Q: What is the starting design, and how does it sit on its target?

A: It is a 79-residue helical minibinder against a bacterial protein with a mannosyl-glycoprotein endo-beta-N-acetylglucosamidase-like domain.

Target: MNISQYQWTIKTLRQSYKVKKISNFPASAMTAQAILESSYGQRTPRDIHSNKDSFNLFGIKGMGENGCVECWTREWDAKAKEYVLVKAHFRAYFNYEGSFNDYVKLISSTPRYKEALNYLDSPKQFVYELWKAGWATDWSYLEKVYKLIDQVNRIPAVLVK

Starting design: MDAFDEFFEALQNGEQGDLKDFLLNPDDGPFSDEMFLKDASPEMREAVKKFRKYFFSGSPEDLKKAKKYLRRFFKLLRQ

Folding the sequences together gives this model.
């Protein structure tokens, strides 16, 4: 981790605490997932034609508060036994706050994620239930997110308040 | 006591942590100077350098200066 990534993490964790105050969702889990899924905000989907930034930290597909962006994404082609590039539409937001709010709304309203809502006080268990329910297919997702939760929990309080 | 003073006291007491380990021991781990300061500004590098100089000087007067430069470093981290 370098200084720019650490500064981005501090800023993102502060936003996550604001979201936690309203939603009760675990701030360290949301921050850790945002880090992993956006590469510290460096890989939010951008429209291939207009270069519009989606501010989409979690790669959620569909239509968001600011429409969508069309991007190339890699998908496994079982017939060819290889990853292929396909076009997909990712939700667009006006800022990261919009991305966090939609993340909370999606998880709270989608039946398969219901069990995760029983673990809002347990960041690692919360993420486990999301993964178990299909949030991500990467076999190493839990290991990576758990390490990031631990790193986020070690950020000094003086930097986050 | 505020959160900064609590952190500084913890640092003096040798408490462990990613940022504490970086501040006290620049050469090893994921928060080494080579890895963590790779993209740091000249102001940020100077603040860390001055903090270490005064924190490890062995002078009680220099601890006030160490505190000053740590506050400067933290201000830069929050930007």
């Amino acid at each position: 981790m370098n200084i720019s990534q650490y500064q981005w993490t501090i800023k993102t964790l502060r936003q996550s605490y604001k979201v936690k105050k309203i939603s009760n969702f675990p701030a360290s889990a949301m921050t850790a997932q945002a880090i992993l899924e956006s590469s510290y905000g460096q890989r939010t989907p951008r429209d291939i034609h207009s270069n519009k930034d989606s501010f989409n930290l979690f790669g959620i597909k569909g239509m968001g508060e600011n429409g969508c962006v069309e991007c190339w994404t890699r998908e496994w082609d079982a017939k060819a036994k290889e990853y292929v590039l396909v076009k997909a539409h990712f939700r667009a937001y006006f800022n990261y706050e919009g991305s966090f709010n939609d993340y909370v709304k999606l998880i709270s309203s989608t039946p398969r994620y219901k069990e995760a809502l029983n673990y809002l006080d347990s960041p690692k268990q919360f993420v486990y239930e999301l993964w178990k329910a299909g949030w991500a297919t990467d076999w190493s997702y839990l290991e990576k997110v758990y390490k990031l939760i631990d790193q986020v929990n070690r950020i000094p309080a003086v930097l986050v308040k | 006591m505020d959160a900064f003073d609590e952190f500084f006291e913890a640092l003096q007491n040798g408490e462990q942590g990613d940022l504490k380990d970086f501040l006290l021991n620049p050469d090893d781990g994921p928060f080494s100077d080579e890895m963590f300061l790779k993209d740091a500004s000249p102001e940020m590098r100077e603040a860390v350098k001055k903090f270490r100089k005064y924190f490890f000087s062995g002078s009680p007067e220099d601890l006030k200066k160490a505190k000053k430069y740590l506050r400067r470093f933290f201000k830069l981290l929050r930007q």

All structures and effects described here come from computational prediction, not measurement. The binder covers both ends of the target chain. Its F36, L37, M44 and F73 gather around target I3, while its A3, F7, L19, F74 and L77 cover target P156, V158 and L159. Each step is compared with the reference, the best design so far.

Q: What does F55Y do in binder helix 4?

A: It is predicted to be beneficial, so Y55 enters the reference. Neither ring keeps a consistent hold on the target, so the contacts don't explain the gain.

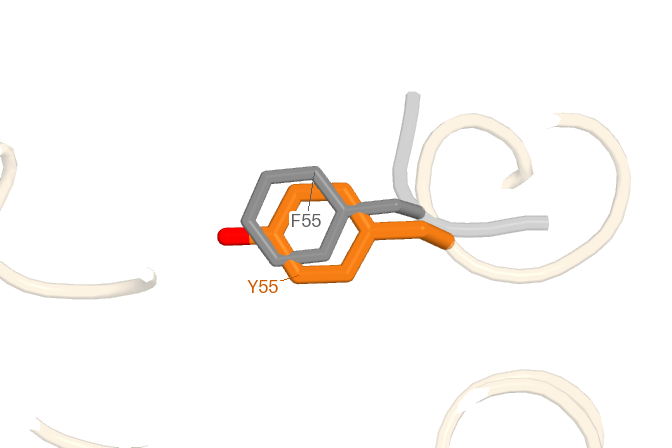
F55Y has no target residue near enough to draw; close-ups show old side chains in gray, new ones in orange and target residues in blue. The close-ups each come from a single predicted structure, whose polar contacts are dashed; the discussion ignores those that don't recur across predictions.

Q: And D18R, in helix 2?

A: This mutation is predicted to be strongly deleterious. Binder D18 forms a salt bridge with target R154. Arginine still touches R154 but puts two positive charges together, probably turning attraction into repulsion.

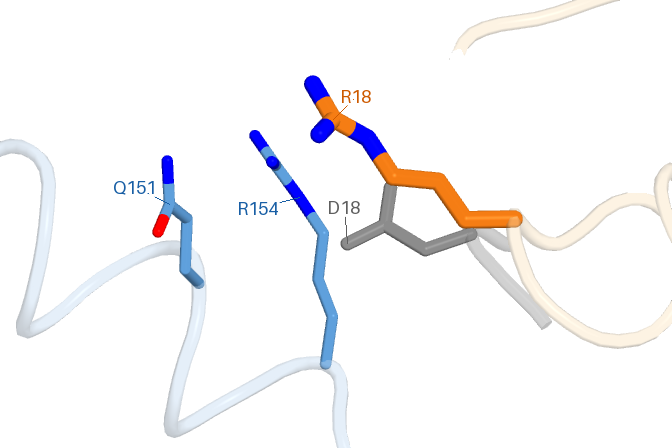
D18R with target Q151 and R154.

Q: How does the loop mutation F31W fare?

A: It is predicted to be neutral and is not kept. Both rings rest against target Y6, so the larger one appears to fit without adding anything.

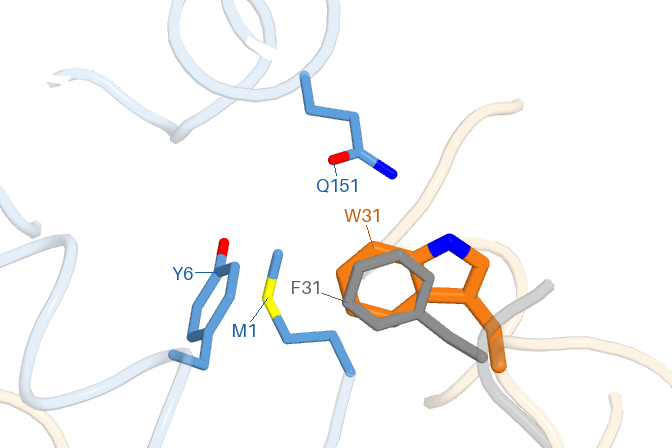
F31W with target M1, Y6 and Q151.

Q: What about F4Y in helix 1 together with F74K in helix 5?

A: The pair is predicted to be strongly deleterious. Binder position 4 loses target V158, and position 74, which covered V158 and L159, retains only L159. Binder E6 gains a salt bridge to target K161, but that does not compensate. More polar side chains may suit this hydrophobic patch poorly, though neither mutation can be blamed alone.

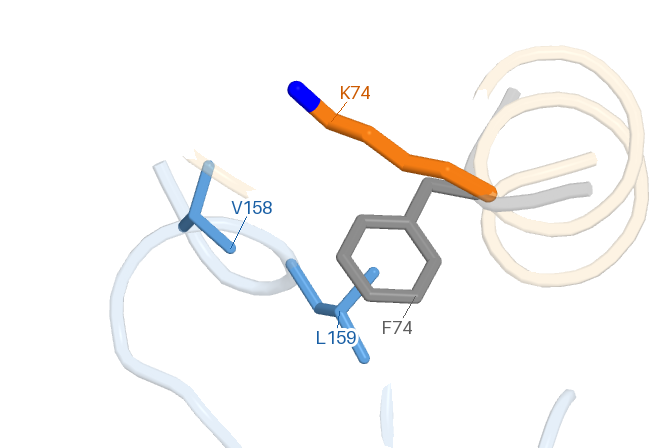
F74K with target V158 and L159.

Q: What follows from L19D in helix 2?

A: A strongly deleterious effect is predicted. Binder L19 lies against target P156. Aspartate keeps that contact, touches target R154 and hydrogen-bonds to target Y6, yet stripping water from a charge beside the proline probably costs more than these additions return.

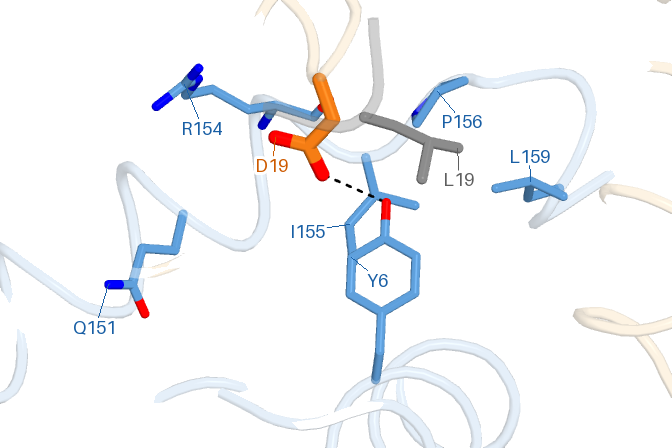
L19D with target Y6, R154, P156 and L159.

Q: And F7R, in helix 1?

A: It is predicted to be highly deleterious. Arginine keeps the ring's contact with target P156 and adds V158, but neither offers its charge a partner. Binder A40 and F73 also lose target I3, hinting at wider disruption.

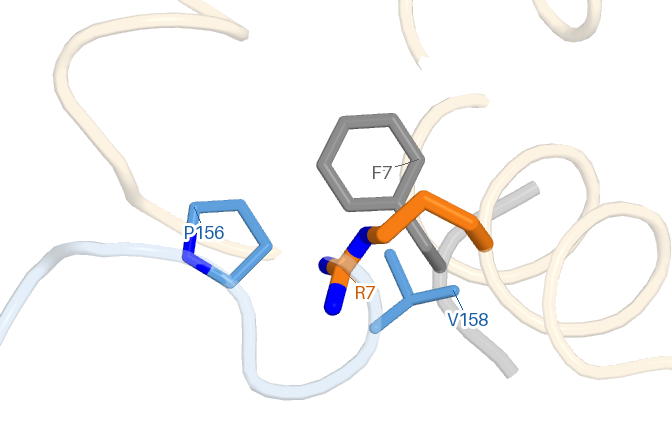
F7R with target P156 and V158.

Q: What happens with F31I plus R78A?

A: Together they are predicted to be deleterious. Binder I31 still meets target Y6. In helix 5, R78 touched target L159 and hydrogen-bonded to the backbone of V158, L159 and K161; alanine has only a backbone hydrogen bond to target R14. Losing that network may outweigh removing a positive charge near R14, but the two mutations are not separated.

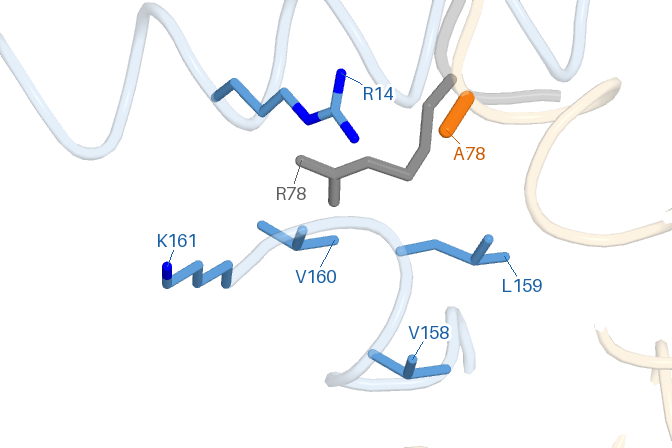
R78A with target R14, V158, L159 and K161.

Q: How does D18K compare with the reference?

A: The prediction is strongly deleterious. Lysine only grazes target R154, and the salt bridge is gone. As with arginine, a positive charge seems poorly suited here.

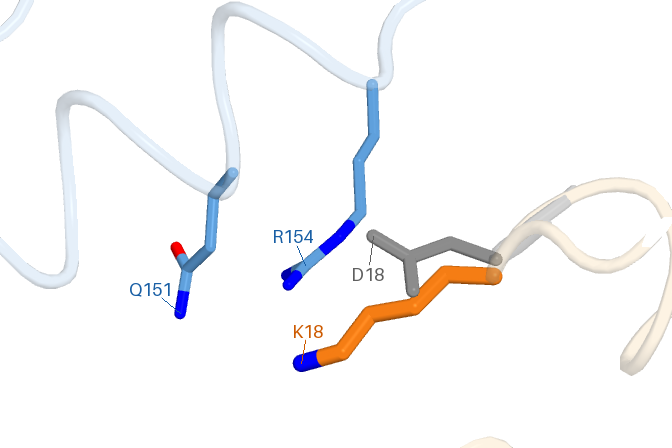
D18K with target Q151 and R154.

Q: What does M44L do in helix 4?

A: It is predicted to be neutral, so M44 stays. Methionine touches target I3 and Q7, leucine only I3. Hydrophobic cover for I3 may be all this position needs to supply.

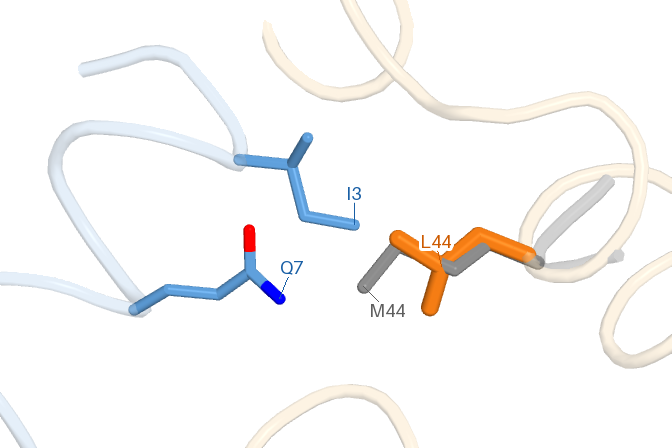
M44L with target I3 and Q7.

Q: And F36I in helix 3 with L77F in helix 5?

A: This combination is predicted to be severely deleterious. Binder F36 lay against target N2, I3 and Y6, and binder L77 against Y6 and L159. With both changed, the binder cannot be placed reliably, so there are no new contacts to interpret.

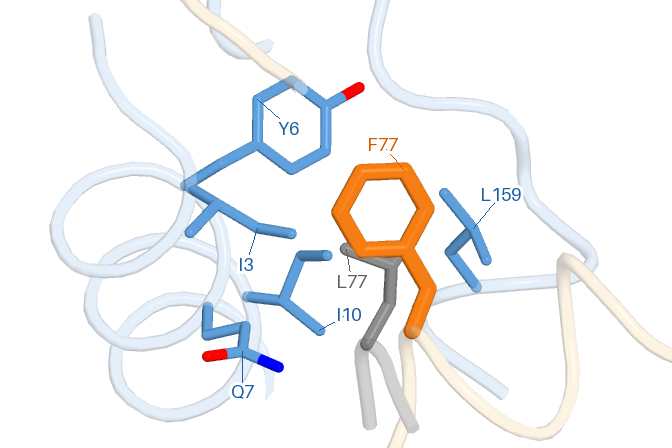
L77F with target I3, Y6, Q7, I10 and L159.

Q: What about Q79N, at the binder's C-terminus?

A: The effect is predicted to be neutral, and Q79 remains. Both residues hydrogen-bond to target K11 through their backbone, which likely makes side-chain length unimportant.

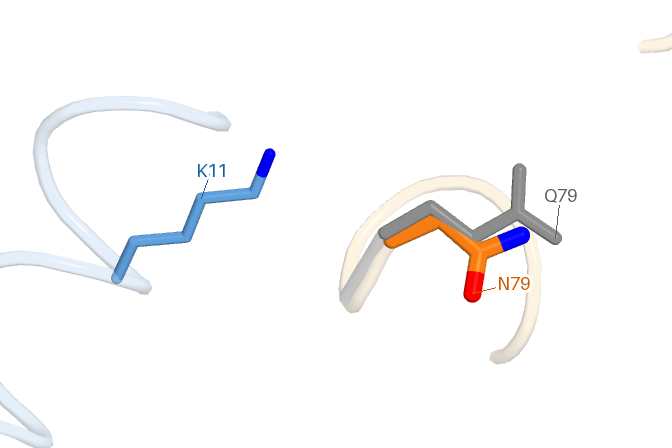
Q79N with target K11.

Q: How do M35F in helix 3 and L76F in helix 5 fare together?

A: They are predicted to be deleterious. Binder F35 settles against target M1, which methionine only brushed, and position 76 keeps its backbone hydrogen bond to target Q7. However, binder L37 loses target I3, and binder D39 loses its hydrogen bond to the I3 backbone. The added bulk may shift the fit, though either ring could be responsible.

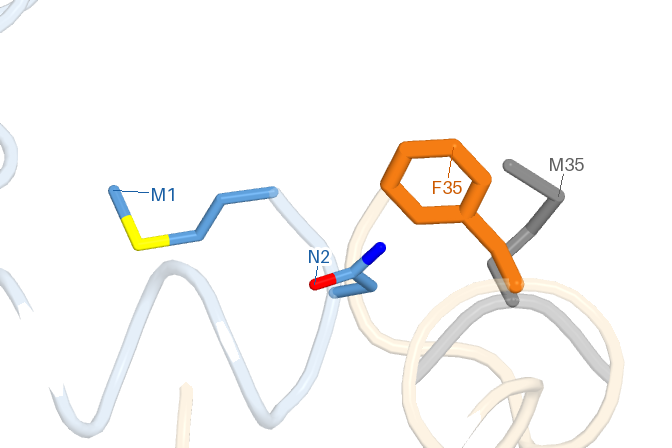
M35F with target M1 and N2.

Q: What is the effect of F31N?

A: It is predicted to be deleterious. Asparagine gives up the ring's contact with target Y6 and finds no lasting replacement. A small polar residue may suit this spot less well than a hydrophobic one.

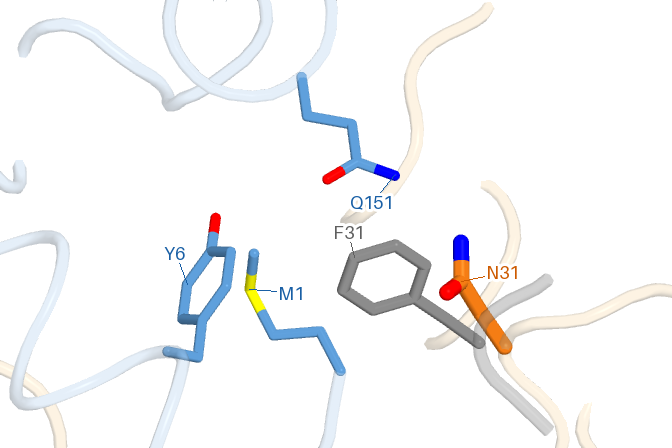
F31N with target M1, Y6 and Q151.

Q: And A3L, in helix 1?

A: This step is predicted to be beneficial, and L3 joins Y55 in the reference. Alanine touched only target V158, whereas leucine also reaches A157 and K161. Binder F4 loses V158, but the longer side chain plausibly covers the target's C-terminal end more fully.

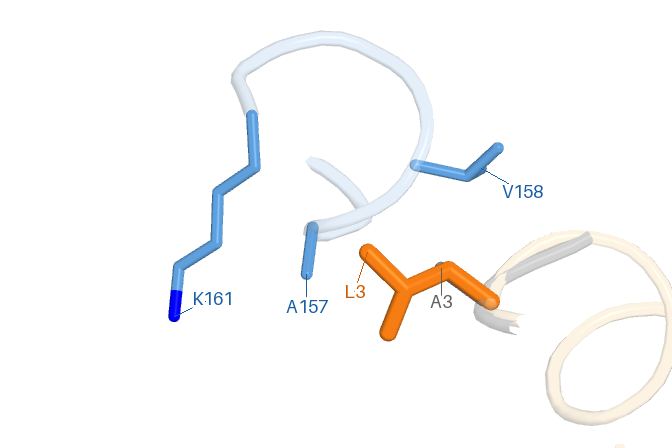
A3L with target A157, V158 and K161.

Q: What does D18W do?

A: A deleterious effect is predicted. Tryptophan leans on target Q151 and R154 but cannot form the salt bridge. The penalty is smaller than arginine or lysine incurred against the earlier reference, consistent with losing an attraction without adding a repulsion.

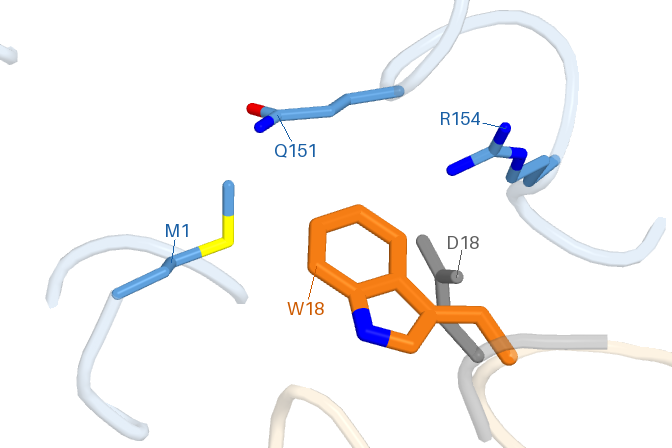
D18W with target M1, Q151 and R154.

Q: What about F31L with its loop neighbor S32K?

A: The pair is predicted to be beneficial, and both are carried forward. Binder L31 only skims target M1 and Y6, where phenylalanine made fuller contact, and position 32 engages the target consistently as neither serine nor lysine. The contacts don't account for the gain, and neither mutation can take the credit alone.

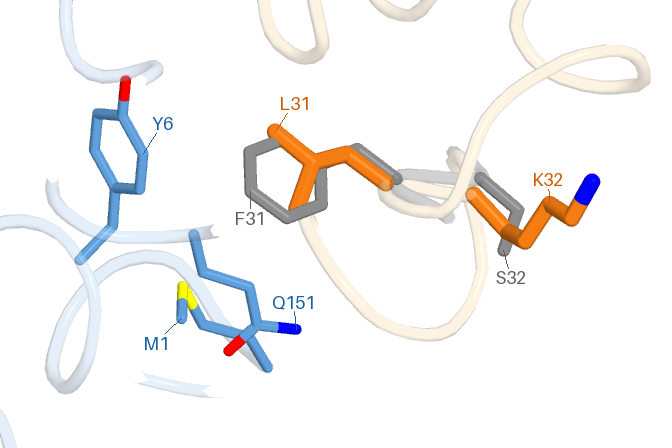
F31L and S32K with target M1, Y6 and Q151.

Q: How does F36V fare?

A: It is predicted to be strongly deleterious. Valine makes only glancing contact with target M1, N2 and I3, losing Y6 and the backbone-to-backbone hydrogen bond with I3. A short, branched side chain probably cannot fill the ring's space, which also fits the step containing F36I.

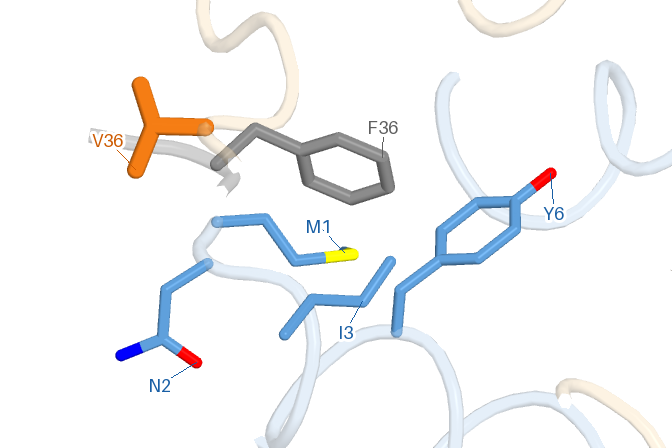
F36V with target M1, N2, I3 and Y6.

Q: And L77F by itself?

A: On its own, it is predicted to be strongly deleterious. The ring keeps target Y6 and L159 and adds I3 and Q7, but binder F73 loses I3, and binder R78 loses both its packing and its hydrogen bond with L159. Phenylalanine appears to crowd out its neighbors, so it may also have contributed to the outcome with F36I.

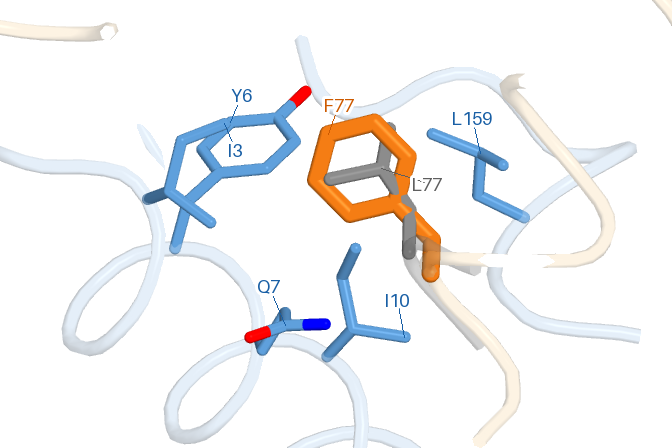
L77F with target I3, Y6, Q7, I10 and L159.

Q: Which design is best overall?

A: The one carrying A3L, F31L, S32K and F55Y. It is predicted to be much better than the start, with a confidently modelled interface.

Final design: MDLFDEFFEALQNGEQGDLKDFLLNPDDGPLKDEMFLKDASPEMREAVKKFRKYYFSGSPEDLKKAKKYLRRFFKLLRQ

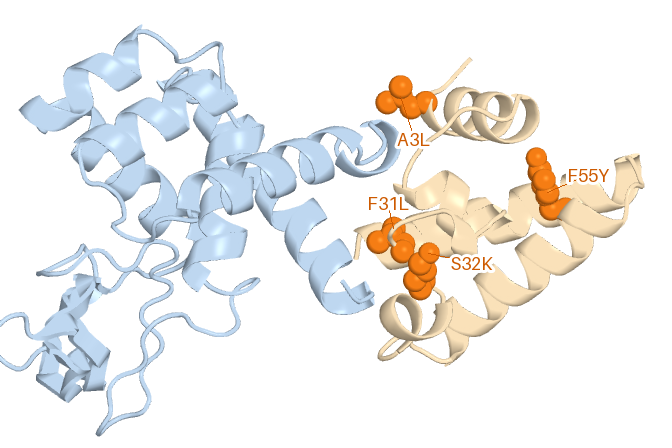
The whole final complex, with the target in pale blue, the binder in pale orange and side chains that differ from the start as orange spheres.

Q: What does this target want from a binder?

A: The predictions favor well-fitted hydrophobic cover for both ends of its chain. Around target I3 and Y6, that means a phenylalanine at binder position 36, leucine at 77, and methionine or leucine at 44. Along target P156 to L159, it means binder L3, F7, L19 and probably F74.

Among polar contacts, the predictions favor an acidic residue at binder position 18 facing target R154. The best design also retains binder D39 and R78, which hydrogen-bond to the target's backbone, although neither is changed alone. Binder position 31 accommodates several hydrophobic residues, and 79 accepts either amide.

The predictions argue against positive charge opposite target R154, charged residues against target P156, a short branched side chain at binder position 36, and an aromatic ring at 77. Extra contacts seem to help only when the chemistry matches and the side chain fits.